Researcher: The target is the bacterial large ribosomal subunit protein uL18: MVEVAKKTKRESWLGRKNRVRKKARGDQEKPRLAVYRSGKHIYAQIIDDIAGTTVTAASSREKEFLSSAGDSKGSDKDGAGKVGTLLGERAKAKGVERVVFDRNGFLYHGRVKALADAVREEGVKF

The starting binder is this nanobody: EVQLLESGGGEVQPGGSLRLSCAASGFTFSSYHMSWYRQAPGKQREWVSTIFTVGIAEYAESVKGRFTISRDNAKNTLYLQMSSLRAEDTAVYYCAAYEKGRIRGSSKSPSAYDYWGQGTLVTVKP

The two are predicted to dock like this:
């Protein structure tokens, strides 16, 4: 079963519209945790939507991950969890105690869930 | 009773190598992020490197490419492999631990740490 016939133009437009509304919700005290994933990698940003700035970020493509993740990859849950740990610590170093979670249209399971759970395990509240 | 016991310090020529160890006891090692700090005579204690519970590591710019931090959770031991040593690396090196999941400021601030060792001296001859 191929996925190519899953969305119409209207459904894609509604998805973009919903993402724009979600992005407007983060602020300095409770910035937005936005997650993106591809087949090979996972990325996350903490964004102050009011200031228009990225507070911090982490991904499975950065040197810190690639040099020390061992057998874990951005394509698996262990790697996603490691990205989450890195992001959570960076967030805390910036004084971030809580976030608004934005799964960016992805389902809350698998790698997205593993990343979010690891950020939460570092003490960041959703 | 918590203990962090550093070892492996000594005198070395410029360009040489040393491996520091930190034996930990009295706490659940695998639940703690572990760091090396160093303090040269007359200077403030400075962050060298951190390894998170999940094995991801970060380094101070001054040691990137020369130092490698690692941990062995089965042996409750933290390591720092130092190579290409320079005179400016001369310092007392300290092992430090802080529990994952605590909300605090920068993880690179000494005040964030729960436990400290007594240090091991590394001297790189001029």
């Amino acid at each position: 079963m191929v996925e190519v016939a899953k969305k119409t133009k209207r459904e894609s437009w509604l998805g973009r519209k919903n993402r724009v509304r979600k992005k407007a919700r983060g602020d300095q005290e409770k910035p937005r945790l936005a997650v993106y994933r591809s087949g090979k990698h996972i990325y996350a940003q903490i964004i102050d939507d009011i200031a228009g700035t990225t507070v911090t970020a982490a991904s499975s493509r950065e040197k810190e991950f690639l040099s020390s993740a061992g057998d874990s990859k951005g394509s698996d849950k262990d790697g996603a969890g490691k990205v989450g740990t890195l992001l959570g610590e960076r967030a805390k170093a910036k004084g971030v105690e809580r976030v608004v979670f934005d799964r960016n249209g992805f389902l809350y399971h698998g790698r997205v869930k593993a990343l979010a759970d690891a950020v939460r395990e570092e003490g960041v509240k959703f | 009773e918590v203990q962090l016991l550093e070892s492996g310090g000594g005198e070395v020529q410029p360009g040489g190598s040393l491996r520091l160890s930190c034996a930990a006891s009295g706490f659940t090692f695998s639940s703690y992020h572990m760091s090396w700090y160093r303090q040269a005579p007359g200077k403030q204690r400075e962050w060298v490197s951190t390894i998170f519970t999940v094995g991801i590591a970060e380094y101070a710019e001054s040691v990137k490419g020369r130092f490698t931090i690692s941990r062995d959770n089965a042996k409750n031991t933290l390591y720092l492999q130092m190579s290409s040593l320079r005179a400016e690396d001369t310092a007392v090196y300290y092992c430090a631990a802080y529990e994952k999941g605590r909300i605090r400021g920068s993880s690179k601030s000494p005040s964030a740490y729960d436990y400290w060792g007594q240090g091991t001296l590394v001297t790189v001859k001029p």

Modeller: Every structure and outcome here is a computed prediction, not a laboratory measurement.

Researcher: Numbering sequentially along each chain, the first binder mutation is A to N at position 57, in CDR2. The alanine has a backbone hydrogen bond with target S68. What happens?

Modeller: The variant scores below the start and is set aside. N57 keeps that bond, so the contacts don't explain the drop.

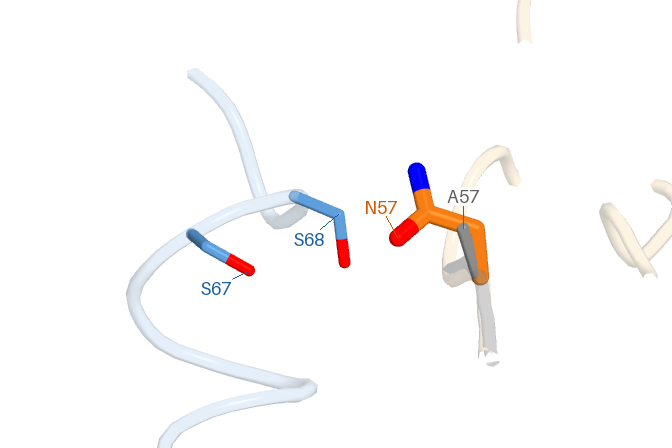
A to N at position 57 near target S67 and S68, with the old side chain gray, the new one orange and target residues blue. Here and below, any dashes link polar atoms that lie close in one sampled model; the text goes by what most predictions agree on, which may be fewer bonds.

Researcher: What about E to D at position 58 with R to S at position 102? In CDR2, E58 lies against target L86 and forms a salt bridge with R90. In CDR3, R102 has a backbone hydrogen bond with target K92.

Modeller: Predicted binding is about level, so neither is kept. Those contacts persist, though D58 sits near the like charge of target E64. Binder S106 and S107 gain contacts with target K92 and E89 respectively, while binder I103 and H33 lose theirs with the same residues. These shifts may cancel out.

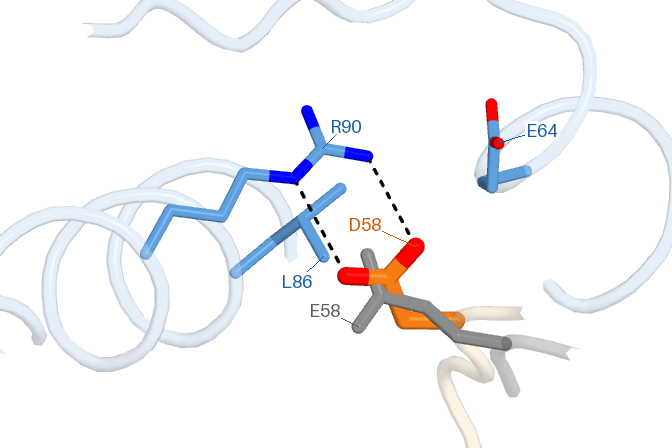
E to D at position 58, with target E64, L86 and R90.

Researcher: And V to W at position 54? This CDR2 valine rests against target K82 and T85.

Modeller: The modelled interaction gets much weaker, with no reliable placement of the binder. Tryptophan is probably too bulky to sit against this helix.

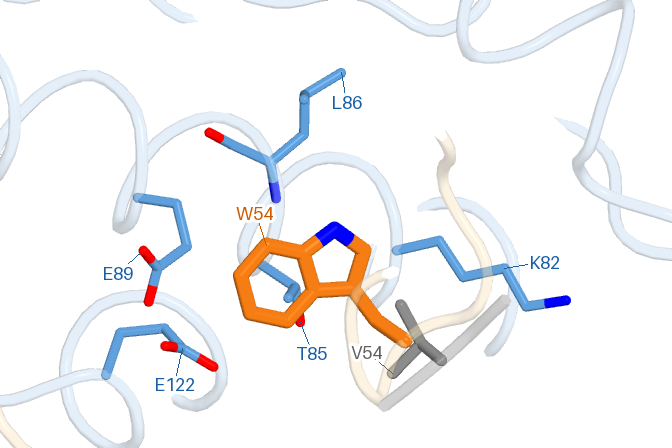
V to W at position 54, overlaid on the earlier pose beside target K82, T85 and L86.

Researcher: Suppose it is V to I at position 54, plus A to T at position 57, changing the residues that meet target K82, T85 and S68?

Modeller: That scores far below the start, and its pose is uncertain. Both side chains grow, so crowding is plausible, but this pair cannot show which matters.

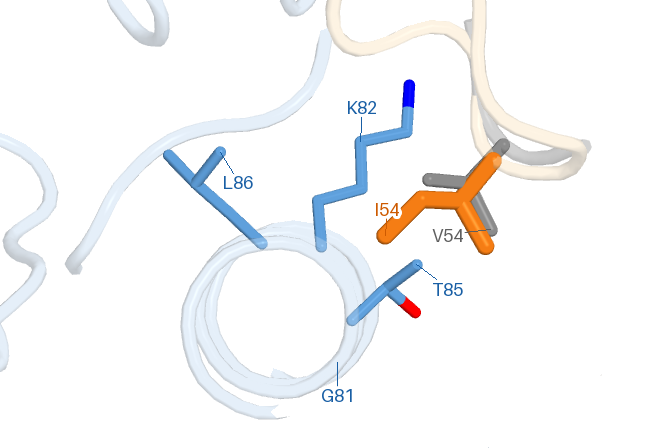
V to I at position 54, overlaid on the earlier pose near target G81, K82, T85 and L86.

Researcher: How about E to D at position 58 with S to K at position 107? E58 meets target L86 and R90, while S107, in CDR3, only grazes target E89 and A93.

Modeller: The pair is predicted to diminish binding greatly, leaving no dependable pose. Since D58 is tolerated in the earlier pairing, suspicion falls on the long lysine, though its effect isn't isolated.

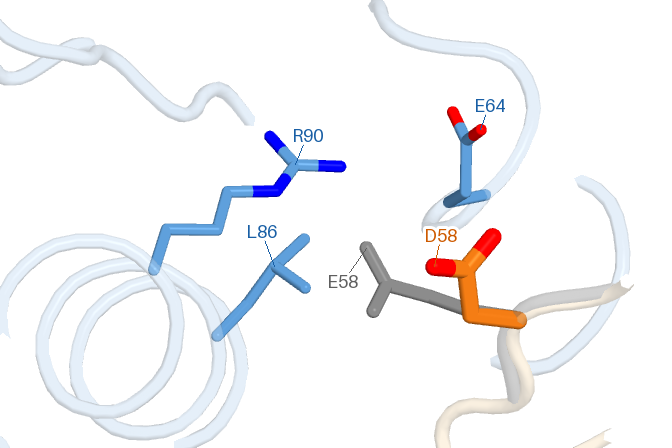
E to D at position 58, overlaid on the earlier pose with target E64, L86 and R90.

Researcher: What does V to I at position 54 do alone, at the contact with target K82 and T85?

Modeller: It scores far below the start, and the binder cannot be placed with confidence. One extra methylene is enough, without T57, which suggests a very close fit around valine.

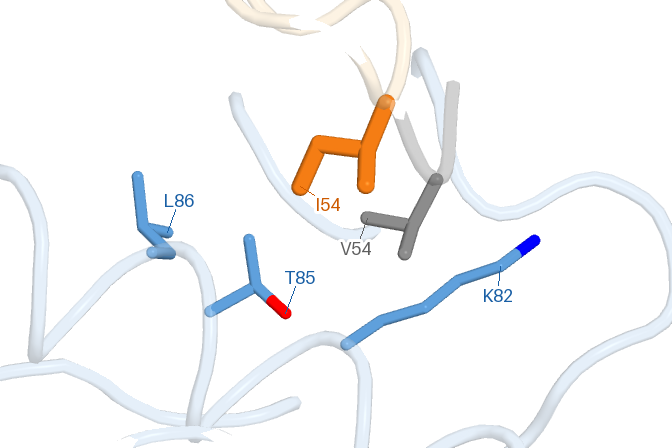
V to I at position 54, with target K82, T85 and L86.

Researcher: Take K to I at position 100, in CDR3. The lysine forms a salt bridge with target E121.

Modeller: The modelled interaction becomes far weaker, with no clear binding geometry. Isoleucine cannot pair with glutamate, but whether the cause is the lost charge or the new shape remains open.

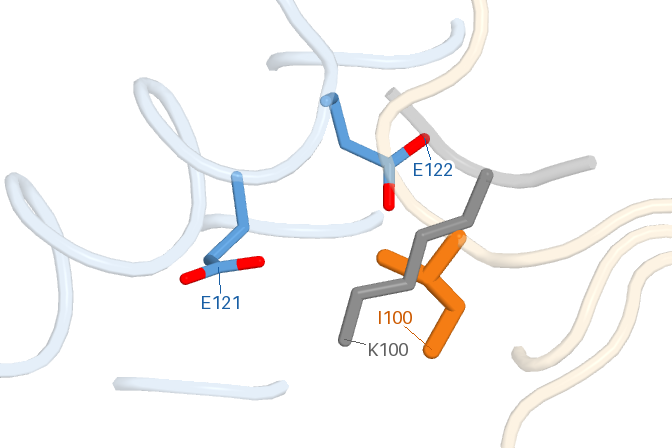
K to I at position 100, with target E121 and E122.

Researcher: And G to H at position 55, where CDR2 just brushes target S68?

Modeller: This scores far below the start and yields no trustworthy pose. The loop may need glycine's unusual backbone angles, or lack room for a ring.

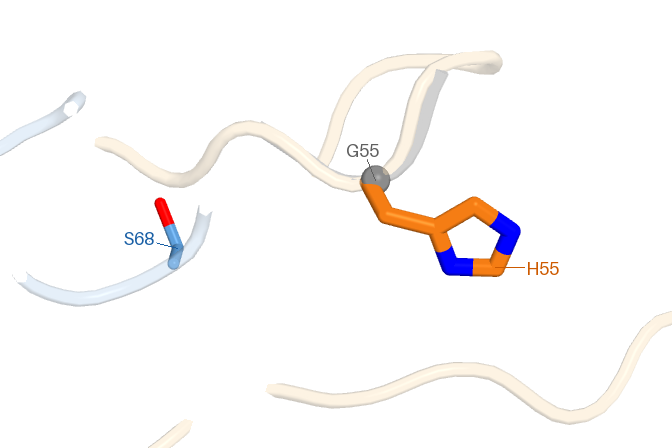
G to H at position 55, beside target S68.

Researcher: In CDR1, H33 hydrogen bonds to target E89 and E122 and leans on E89. What comes of H to R at position 33?

Modeller: It is predicted to diminish binding sharply, and the arrangement is unresolved. Although a positive charge should suit those glutamates, arginine may be too long for the space.

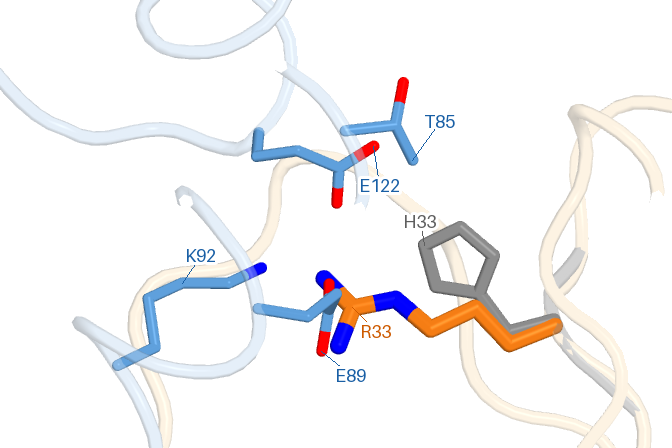
H to R at position 33, overlaid on the earlier pose near target E89 and E122.

Researcher: What about V to W at position 54 with A to R at position 57, at the contacts with target K82, T85 and S68?

Modeller: The variant scores far below the start, which remains the best design so far. No convincing pose emerges. W54 alone does similar harm, and arginine evidently offers no rescue.

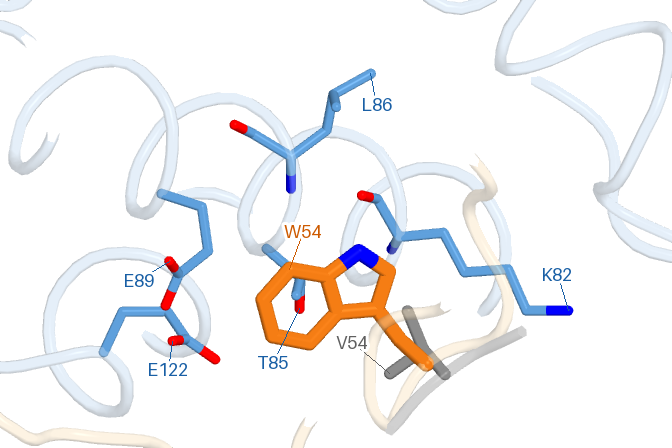
V to W at position 54, superimposed on the earlier pose with target K82, T85 and L86.

Researcher: Consider E to L at position 58, replacing the glutamate that touches target L86 and pairs with R90.

Modeller: The modelled interaction gets stronger, making this the best design so far. L58 gives up the salt bridge and nestles against target E64 and L86. Binder V54 gains a backbone hydrogen bond with target K82, while binder H33 lets go of target E89. Leucine probably suits the nonpolar L86 while avoiding a negative charge near E64.

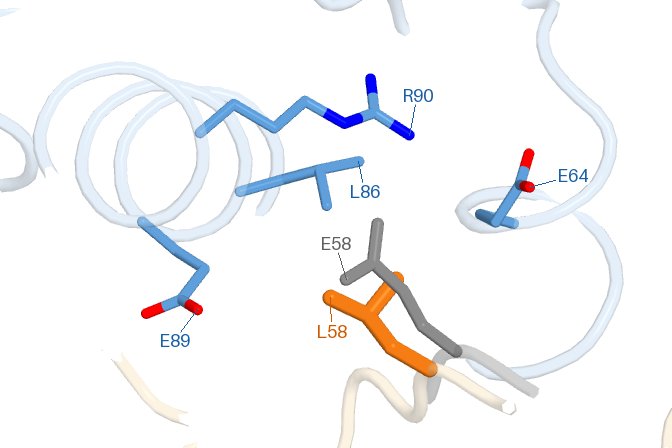
E to L at position 58, with target E64, L86, E89 and R90.

Researcher: With L58 in place, what about E to R at position 99 and K to V at position 100? In CDR3, E99 has no consistent target contact, and K100 pairs with target E121.

Modeller: Together they are predicted to boost binding, and both carry forward. R99 has no stable partner either, and V100 only skims target E121 and E122, so the salt bridge is dispensable here. Arginine may make the loop's charge more agreeable to this acidic patch, or valine may fit where isoleucine doesn't. Neither can be credited alone.

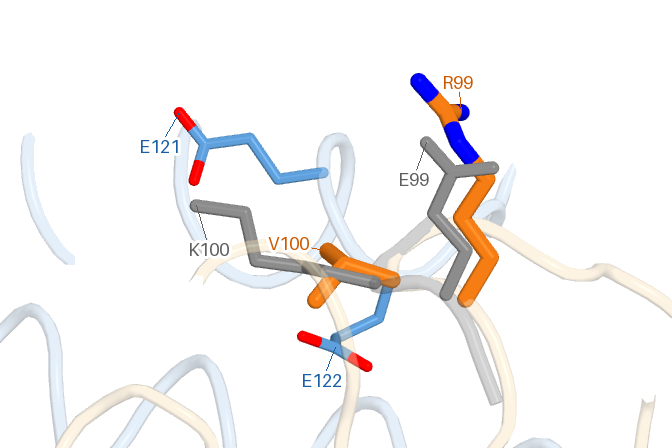
K to V at position 100 and E to R at position 99, with target E121 and E122.

Researcher: Binder S107 now has a backbone hydrogen bond with target E89. How does S to A at position 107 fare?

Modeller: It scores about even with the best design so far, so serine stays. A107 makes only glancing contact with target E89. Binder F52 gains packing against target L86 while binder I103 loses it with target G123, possibly an even trade.

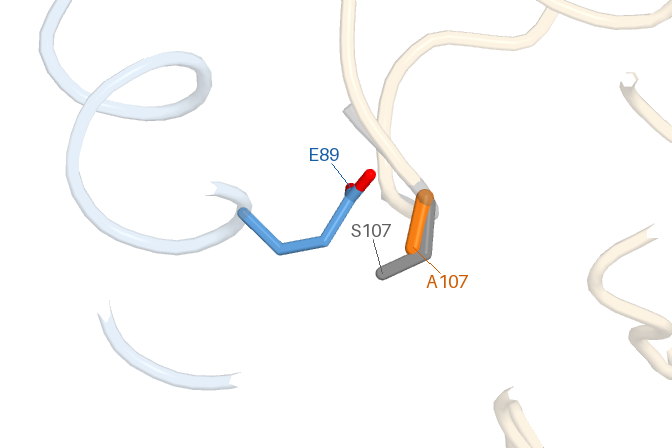
S to A at position 107, beside target E89.

Researcher: And R to S at position 102 by itself, where arginine has the backbone hydrogen bond with target K92?

Modeller: It scores above the best design so far and takes its place. S102 retains the bond, so the contacts offer no explanation. Perhaps removing a positive charge near the target's lysine helps.

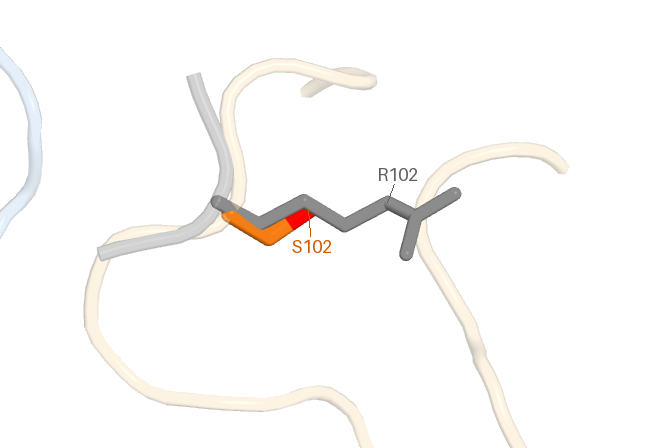
R to S at position 102, with no target residue near enough to be drawn.

Researcher: From there, what of L to F at position 58 with S to H at position 107? L58 contacts target E64 and L86, and S107 bonds with target E89.

Modeller: The modelled interaction gets much weaker. F58 keeps leucine's partners, but H107 hardly reaches target E89. Binder I56 loses target F65 and A69, and the binder's framework K64 loses its salt bridge with target E64. Either ring, or both, may nudge the binder out of position.

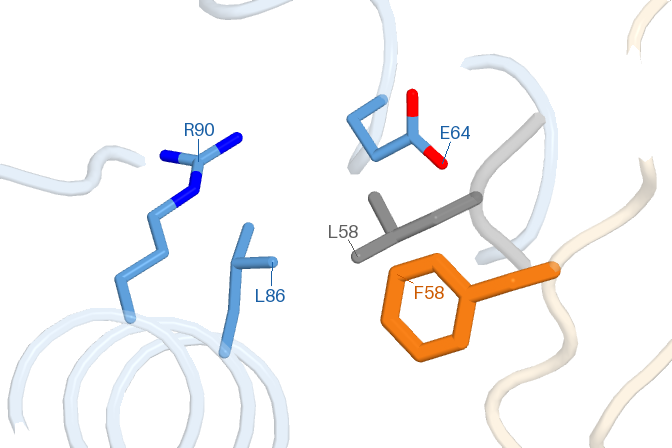
L to F at position 58, with target E64, L86 and R90.

Researcher: What about I to V at position 56? This CDR2 isoleucine sits against target F65, A69 and K82.

Modeller: It is predicted to diminish binding and is not kept. V56 reaches only target K82, so isoleucine's extra carbon likely bridges the gap to the nonpolar F65 and A69.

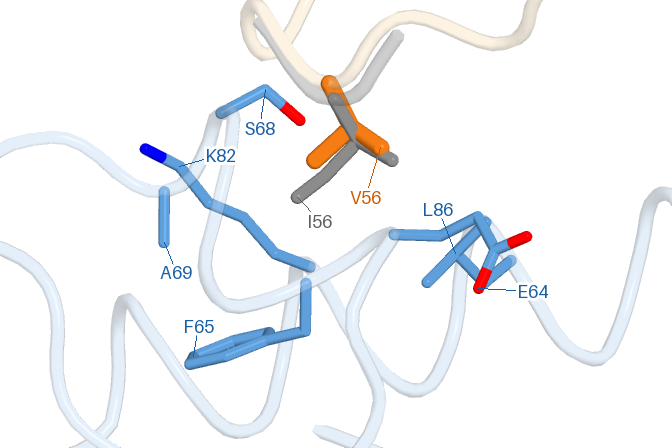
I to V at position 56, with target residues including F65, A69 and K82.

Researcher: Which design ranks highest overall?

Modeller: The one combining E to L at position 58, E to R at position 99, K to V at position 100 and R to S at position 102. It scores far above the start, with a confidently predicted interface: EVQLLESGGGEVQPGGSLRLSCAASGFTFSSYHMSWYRQAPGKQREWVSTIFTVGIALYAESVKGRFTISRDNAKNTLYLQMSSLRAEDTAVYYCAAYRVGSIRGSSKSPSAYDYWGQGTLVTVKP

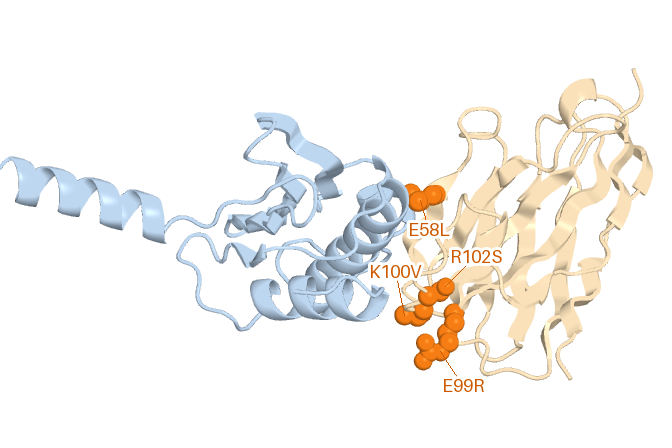
The final complex, with the target pale blue, the binder pale orange and side chains that differ from the start as orange spheres.

Researcher: So what does this target want from a binder?

Modeller: The predictions favor closely sized nonpolar side chains in CDR2 against the target's helices. Binder F52 meets target T85 and E89, V54 meets target K82 and T85, I56 reaches target F65 and A69, and L58 covers target E64 and L86. Glycine at 55 and alanine at 57 are preferred to the larger replacements tried.

Around that patch, they favor polar partners for the target's glutamates: binder H33 for E122, Y98 and S107 for E89, and K64 for E64. Binder A57, G101 and S102 add backbone hydrogen bonds with target S68, E121 and K92 respectively. In CDR3, serine suits 102, serine or alanine suits 107, and R99 with V100 is supported only as a pair.

For predicted binding, avoid enlarging V54 or G55, shortening I56, putting arginine at 33 or introducing isoleucine alone at 100. An aromatic ring at 58 and large residues at 107 also look risky, though that evidence comes only from paired mutations.